The starting design is an antibody Fv whose heavy and light chains sit around a small, glycine-rich stretch of its target, a cytochrome b5 heme-binding domain-containing protein from Actinomycetes.

Target: MGYTMDQVKANNTSASCWTVIDNNVYNLTNWISSHPGGAGAIRSLCGVDGTSSFKAQHANQSNPASRLSSYLLGPLSR

Starting design: VH: QVQLVQSGAEVKKPGSSVKVSCKASGGSSFSSDTTISWVRQAPGQGLEWMGGILVGDGETNYAQKFQGRVTITADESTSTAYMELSSLRSEDTAVYYCARSLGITAMDVWGQGTTVTVSS VL: DIQMTQSPSSVSTSVGDRVTITCRASQDIDDFLAWYQQKPGKAPKLLIYDADKLQSGVPSRFSGSGSGTDFTLTISTLQPEDFATYYCQQSHKSPFTFGGGTKVDIK

Backbone model:
Amino acid sequence: MGYTMDQVKANNTSASCWTVIDNNVYNLTNWISSHPGGAGAIRSLCGVDGTSSFKAQHANQSNPASRLSSYLLGPLSR
Amino acid sequence: QVQLVQSGAEVKKPGSSVKVSCKASGGSSFSSDTTISWVRQAPGQGLEWMGGILVGDGETNYAQKFQGRVTITADESTSTAYMELSSLRSEDTAVYYCARSLGITAMDVWGQGTTVTVSS
Amino acid sequence: DIQMTQSPSSVSTSVGDRVTITCRASQDIDDFLAWYQQKPGKAPKLLIYDADKLQSGVPSRFSGSGSGTDFTLTISTLQPEDFATYYCQQSHKSPFTFGGGTKVDIK
């Protein structure tokens, strides 16, 4: 039922971008093109556990992230 | 087929504000993933990005140069974006463009431009 | 802010020539680089996105290359309608800065 870290690592490009935030897996591919702070912020999360980077970037957002929930795939399985 | 139609030319005095509208037409509308950017061009000069907005949640980002003078808003239900520039000065005389990005980071649809002239 | 340096600032050239325009970013922008064409009195038009991807409806004589900091727009066989000013823009990190432009004129 969950997603593995190997599956996340396999999706490490701007064309297919998955990340982990707080043990949940997200498909961020469509957010890369729409991120107001720039595509680079999302690209850096692709294929890795992006929890700490996302939370650091979140502090700079005026309207954090019900958007993250729209990209949820499911829980990370260990 | 997608068009962005901007409001008409404005002549403004220094110290005043201007608000330019940008409406999607031609059988298309803003989606929540649409980004609208505002880009200006002073006479004889290059393109200058001012800021942008993600339509779905209203998140904005502005170039620091505009020092809190710019406000960008969007209304998804009317497919209209707005840019307001306050405390106008003569160097704000320019053509102001809106442009959208959807599915790619680049701006693939541009408005026709709105000339704003600031003079006493 | 990421500075985008275009060169040359202008070029005089003839129909049929190959034209090469470069754009250098002050820091790594991956491939988040677009090229626009602008004719006098008109809005810019997107030519190339993500460094090397041709926008729909744009003639194949236009091509883009590069990644990281150094990018190139090439017009393989210049046509009369290609005399215009060309701008690069990065979308890696806000503010999404443009290059200074390159004017392509008739020789």

All structures and binding changes here come from computer prediction, and none is measured. Numbering is sequential along each chain, and binder residues are labelled heavy or light.

The target presents a loop from S33 to G38, flanked by helical I32, A39 and G40. Heavy T105 rests on target S33, heavy E59 and N61 on P36, and light F96 on G37 and G38. Light S91, H92 and S94 form backbone hydrogen bonds with target G37, A39 and G40. On one side, light F32 lies against target S14, I32, A39 and R43. On the other, heavy L54 and D57 meet target R67, the aspartate through a salt bridge. Each variant is compared with the baseline, the best design so far.

With T to Y at heavy position 105, the predicted interface is likely worse than the baseline's. The threonine in CDR-H3 rests on target S33, whereas the tyrosine variant has no reliable pose. A large ring may not fit so near the target loop.

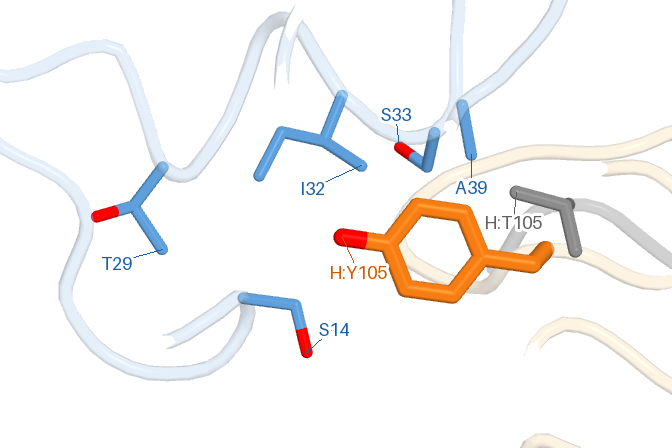
T to Y at heavy 105 near target I32, S33 and A39, with the old side chain gray, the new one orange and target residues blue. Here and below, any dashes link polar atoms that lie close in one sampled model; some don't hold up in repeat predictions, and the text doesn't count them.

Changing F to K at light position 32 is predicted to reduce binding sharply. The CDR-L1 phenyl ring covers target S14, I32, A39 and R43, and without it the complex cannot be placed confidently. Lysine probably suffers both from losing that flat, nonpolar face and from bringing positive charge near target R43.

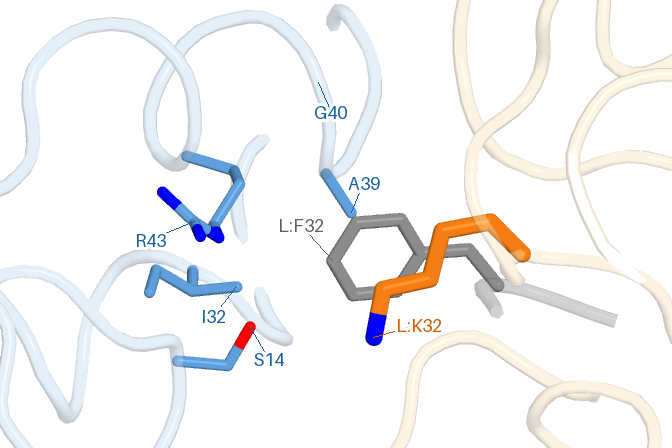
F to K at light 32, with target S14, I32, A39 and R43.

For F to W at light position 32, the computed consequence for complex formation is a loss. Tryptophan is still aromatic, yet the old packing gives way to an uncertain pose. The site seems sensitive to ring size and shape.

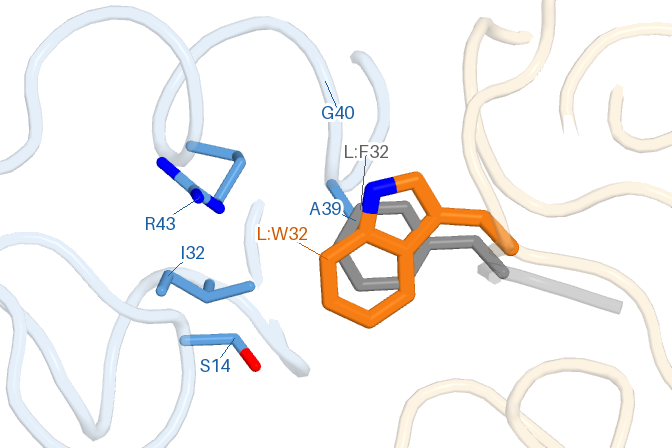
F to W at light 32 beside target I32, A39 and R43.

When T to Y at heavy position 60 is modeled, the complex is essentially unaffected. This CDR-H2 threonine has no steady target contact, and the tyrosine only grazes target P36, apparently too little to matter. The baseline keeps its threonine.

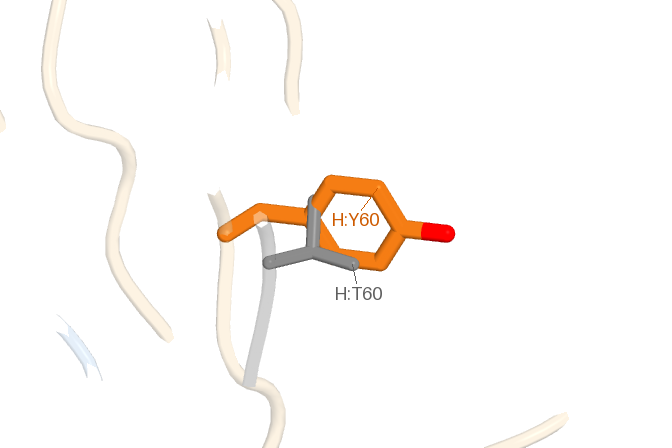
T to Y at heavy 60, with no target residue near enough to draw.

The variant pairing N to H at heavy position 61 with F to H at light position 32 looks, in prediction, like a worse binder than the baseline. The old residues lie on target P36 and the I32, A39 and R43 patch respectively, and neither histidine has a dependable placement. A more polar ring may suit that patch poorly, though either mutation could be responsible.

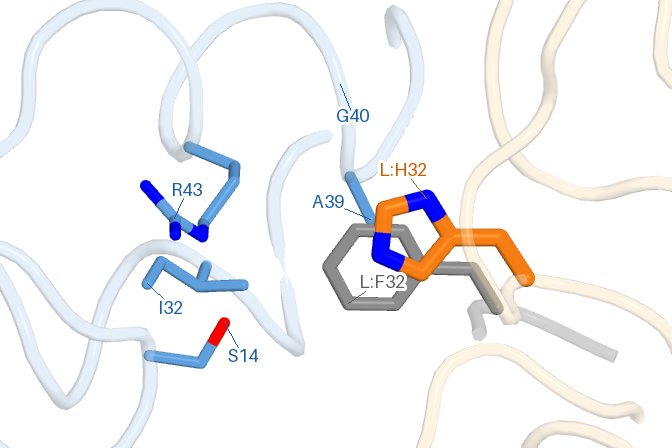
F to H at light 32, with target I32, A39 and R43.

Swapping in D to E at heavy position 33 and D to T at heavy position 57 is expected to leave an about equally good binder. Heavy D33 only brushes target S34, while the longer glutamate hydrogen-bonds to it and forms a salt bridge with target R67. Heavy T57 gives up the aspartate's bridge to that same arginine. Heavy L54 also loses its packing there, and heavy N61 trades packing on target P36 for a hydrogen bond to its backbone. Gains and losses seem to cancel, and neither mutation is kept.

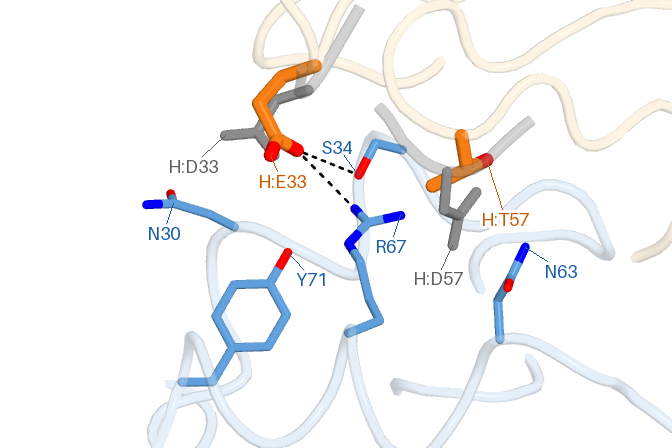
D to E at heavy 33 and D to T at heavy 57, with target S34, N63 and R67.

With L to Y at heavy position 54 and H to W at light position 92, the predicted interface is likely better than the baseline's. The tyrosine keeps the leucine's contact with target R67 and extends to S34. The tryptophan preserves the backbone hydrogen bonds to target A39 and G40 and the packing on G40, and now also lies against R43. Light D30 gains a salt bridge to target R43 as well. Aromatic faces pair well with arginine, which may help at both sites, but their shares cannot be separated. Both mutations enter the baseline.

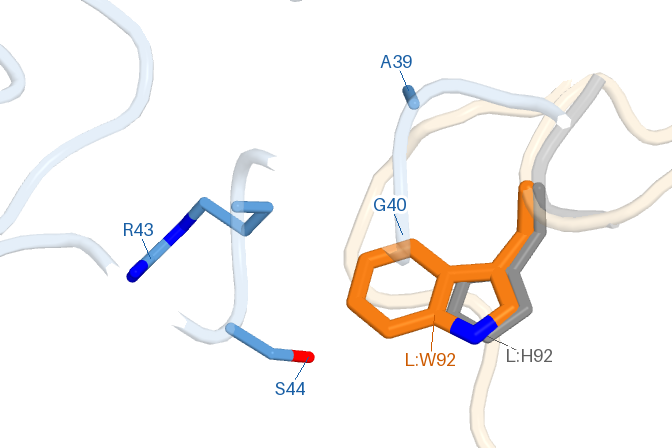
H to W at light 92 next to target A39, G40 and R43.

Combining F to L at light position 32 with F to I at light position 96 is predicted to reduce binding. The leucine holds target A39 but loses I32 and R43. In CDR-L3, the isoleucine only skims target G37 and G38, which the phenyl ring covers. Heavy E59 picks up a salt bridge to target R67, seemingly not enough to offset the thinner packing.

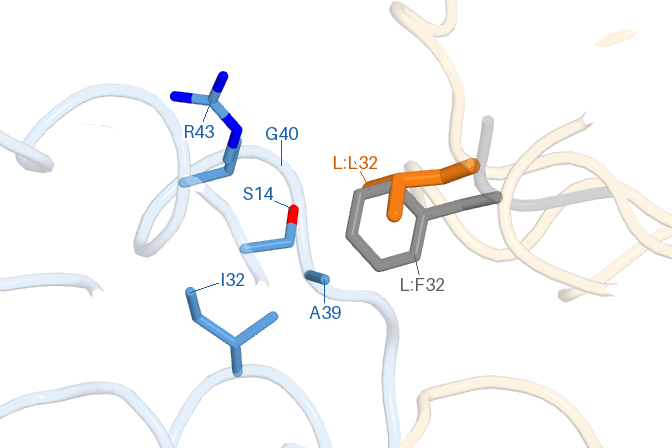
F to L at light 32, with target I32, A39 and R43.

For Y to W at heavy position 54 together with I to W at heavy position 104, the computed effect on complex formation is a large loss. The baseline tyrosine lies on target S34 and R67, and the isoleucine just reaches S33. With both tryptophans, no trustworthy pose emerges. Crowding is plausible, but cannot be pinned on either one.

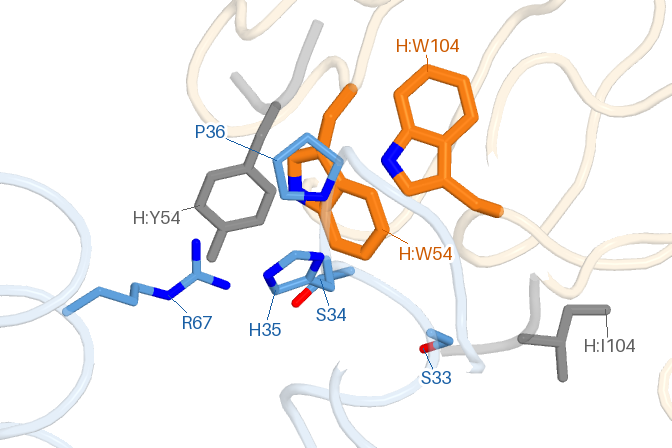
Y to W at heavy 54 and I to W at heavy 104, around target S33, S34, P36 and R67.

When F to V at light position 96 is modeled, the complex is destabilized. Valine scarcely reaches target G37 and loses G38. Nearby, heavy T35 gains a hydrogen bond to the backbone of target S34 and packing on P36, while heavy E59 leaves P36 for a salt bridge with R67. This single mutation suggests that the ring's cover matters more than those additions: glycines have no side chain to offer, so the binder must supply the surface.

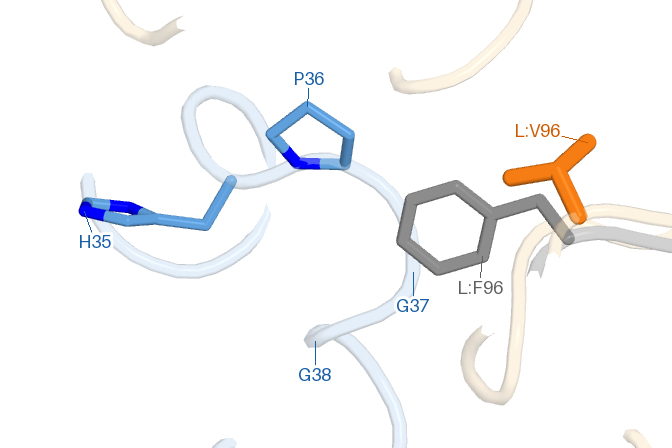
F to V at light 96 beside target P36, G37 and G38.

The variant with G to Y at heavy position 103 and F to L at light position 32 looks like a far worse binder in the model. Heavy 103 goes from a faint contact with target S33 to a backbone hydrogen bond, while the leucine again retains only target A39. Lost packing probably contributes, and replacing a flexible glycine might strain CDR-H3, but the contacts do not explain the size of the drop.

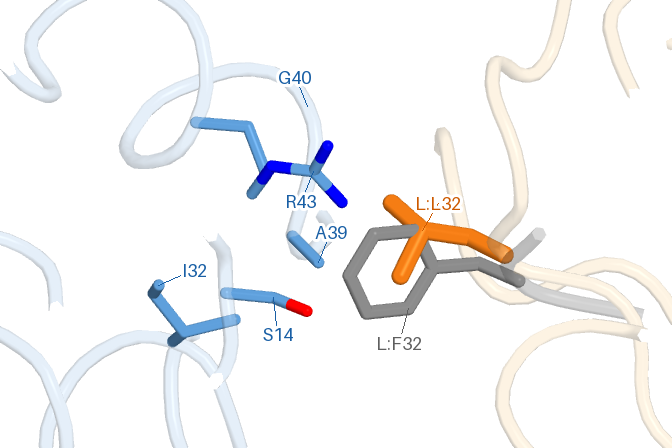
F to L at light 32, shown against target S14, I32, A39 and R43.

Swapping in E to L at heavy position 59 and F to Y at light position 96 is expected to leave a much weaker binder. The old residues cover target P36, G37 and G38, and the variant finds no convincing pose. The added hydroxyl may lack room against the glycines, or the glutamate may be missed; the pair leaves this open.

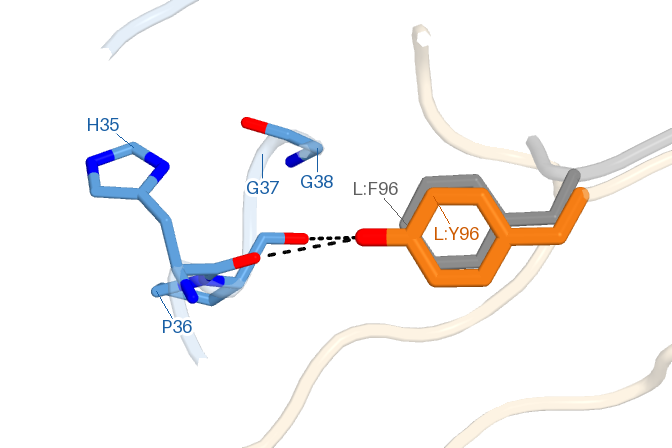
F to Y at light 96, with target P36, G37 and G38.

With N to R at heavy position 61, the predicted interface is likely better than the baseline's. Asparagine touches target P36, whereas arginine lies along both P36 and G37. The benefit seems to come from reach, since no salt bridge appears. The arginine is carried forward.

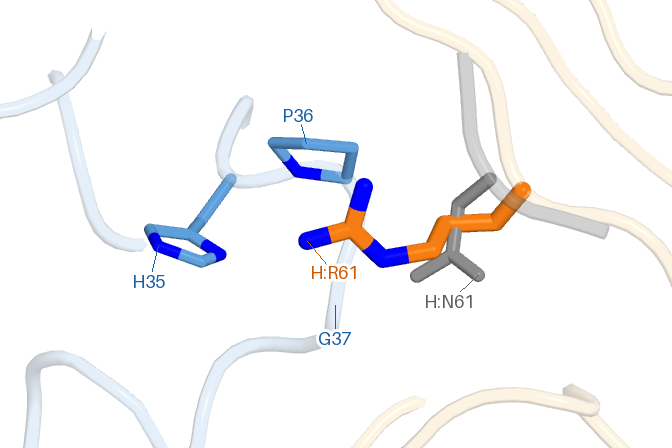
N to R at heavy 61 alongside target H35, P36 and G37.

Changing T to I at both heavy positions 35 and 105 is predicted to improve binding. In CDR-H1, heavy I35 turns a glancing contact with target S34 into packing. Heavy I105 keeps target S33 and adds G38 and A39. Heavy Y54 also gains contact with target P36, and heavy D57 with N63. Isoleucine keeps threonine's branched shape while adding nonpolar surface, so it may fill space at heavy 105 where tyrosine is too bulky. Neither mutation is tested alone, and both join the baseline.

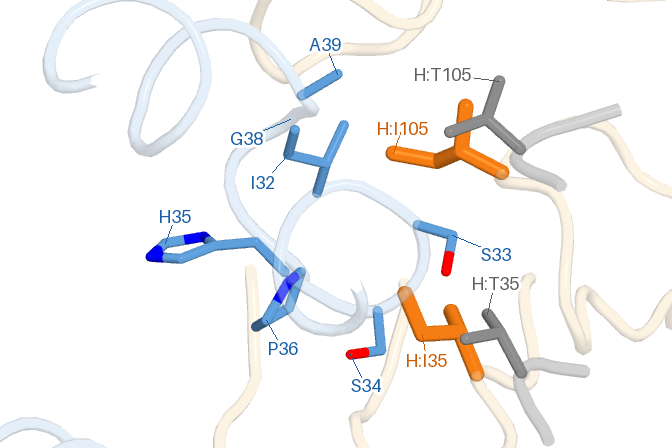
T to I at heavy 35 and 105, with target S33, S34, G38 and A39.

For D to P at heavy position 57 with S to Y at light position 91, the computed result for complex formation is a large loss. Proline nearly loses the aspartate's contact with target N63. Tyrosine keeps the backbone hydrogen bond to target A39 without adding packing, and heavy G103 gains a backbone hydrogen bond to target S33. These modest shifts do not account for the outcome, though proline might distort CDR-H2. The baseline stands.

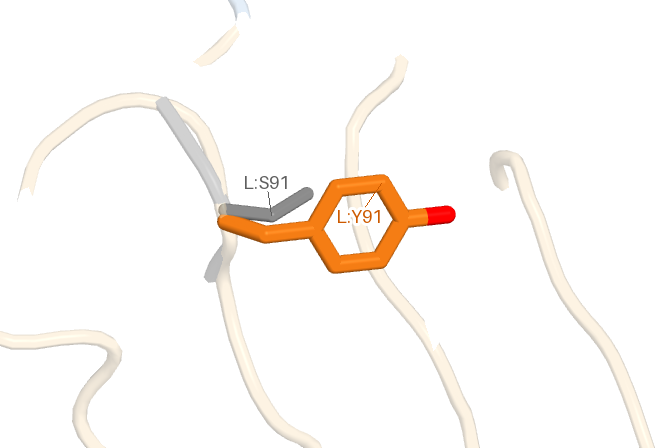
S to Y at light 91, with no target residue close enough to show.

The best design carries heavy I35, Y54, R61 and I105 and light W92. It has a confident modeled interface and is predicted to bind far better than the start.

Final design: VH: QVQLVQSGAEVKKPGSSVKVSCKASGGSSFSSDTIISWVRQAPGQGLEWMGGIYVGDGETRYAQKFQGRVTITADESTSTAYMELSSLRSEDTAVYYCARSLGIIAMDVWGQGTTVTVSS VL: DIQMTQSPSSVSTSVGDRVTITCRASQDIDDFLAWYQQKPGKAPKLLIYDADKLQSGVPSRFSGSGSGTDFTLTISTLQPEDFATYYCQQSWKSPFTFGGGTKVDIK

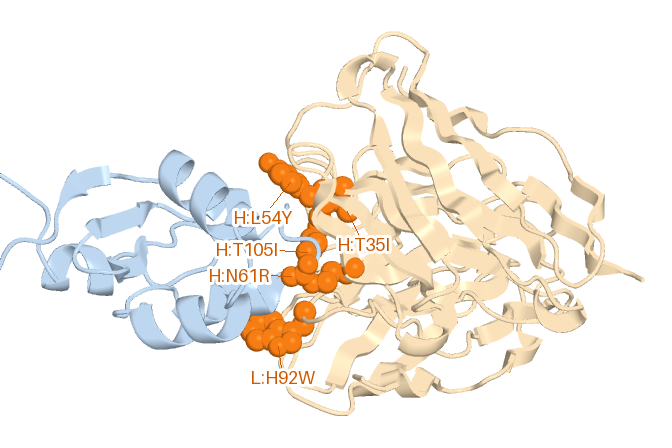
The whole final complex, with the target pale blue, the binder pale orange and side chains that differ from the start as orange spheres.

Against this target, the predictions favor close, well-sized packing around its S33 to G38 loop. They favor phenylalanine at light 32, over target I32, A39 and R43, and at light 96, over target G37 and G38. The long arginine at heavy 61 covers target P36 and G37, beside heavy E59, and the paired isoleucines at heavy 35 and 105 fit against target S33, S34, G38 and A39. Aromatics, also introduced as a pair, meet the flanking arginines: heavy Y54 packs against and hydrogen-bonds to target R67, while light W92 lies on target R43, which light D30 engages in a salt bridge. The backbone hydrogen bonds from light 91, 92 and 94 persist from start to finish.

The predictions disfavor replacing either phenylalanine, as every variant that does so fares worse. They also disfavor large rings at heavy 103 to 105 and the pairing of heavy P57 with light Y91, though among these only heavy Y105 is tested alone. An extra hydrogen bond or salt bridge does not appear to repay lost packing.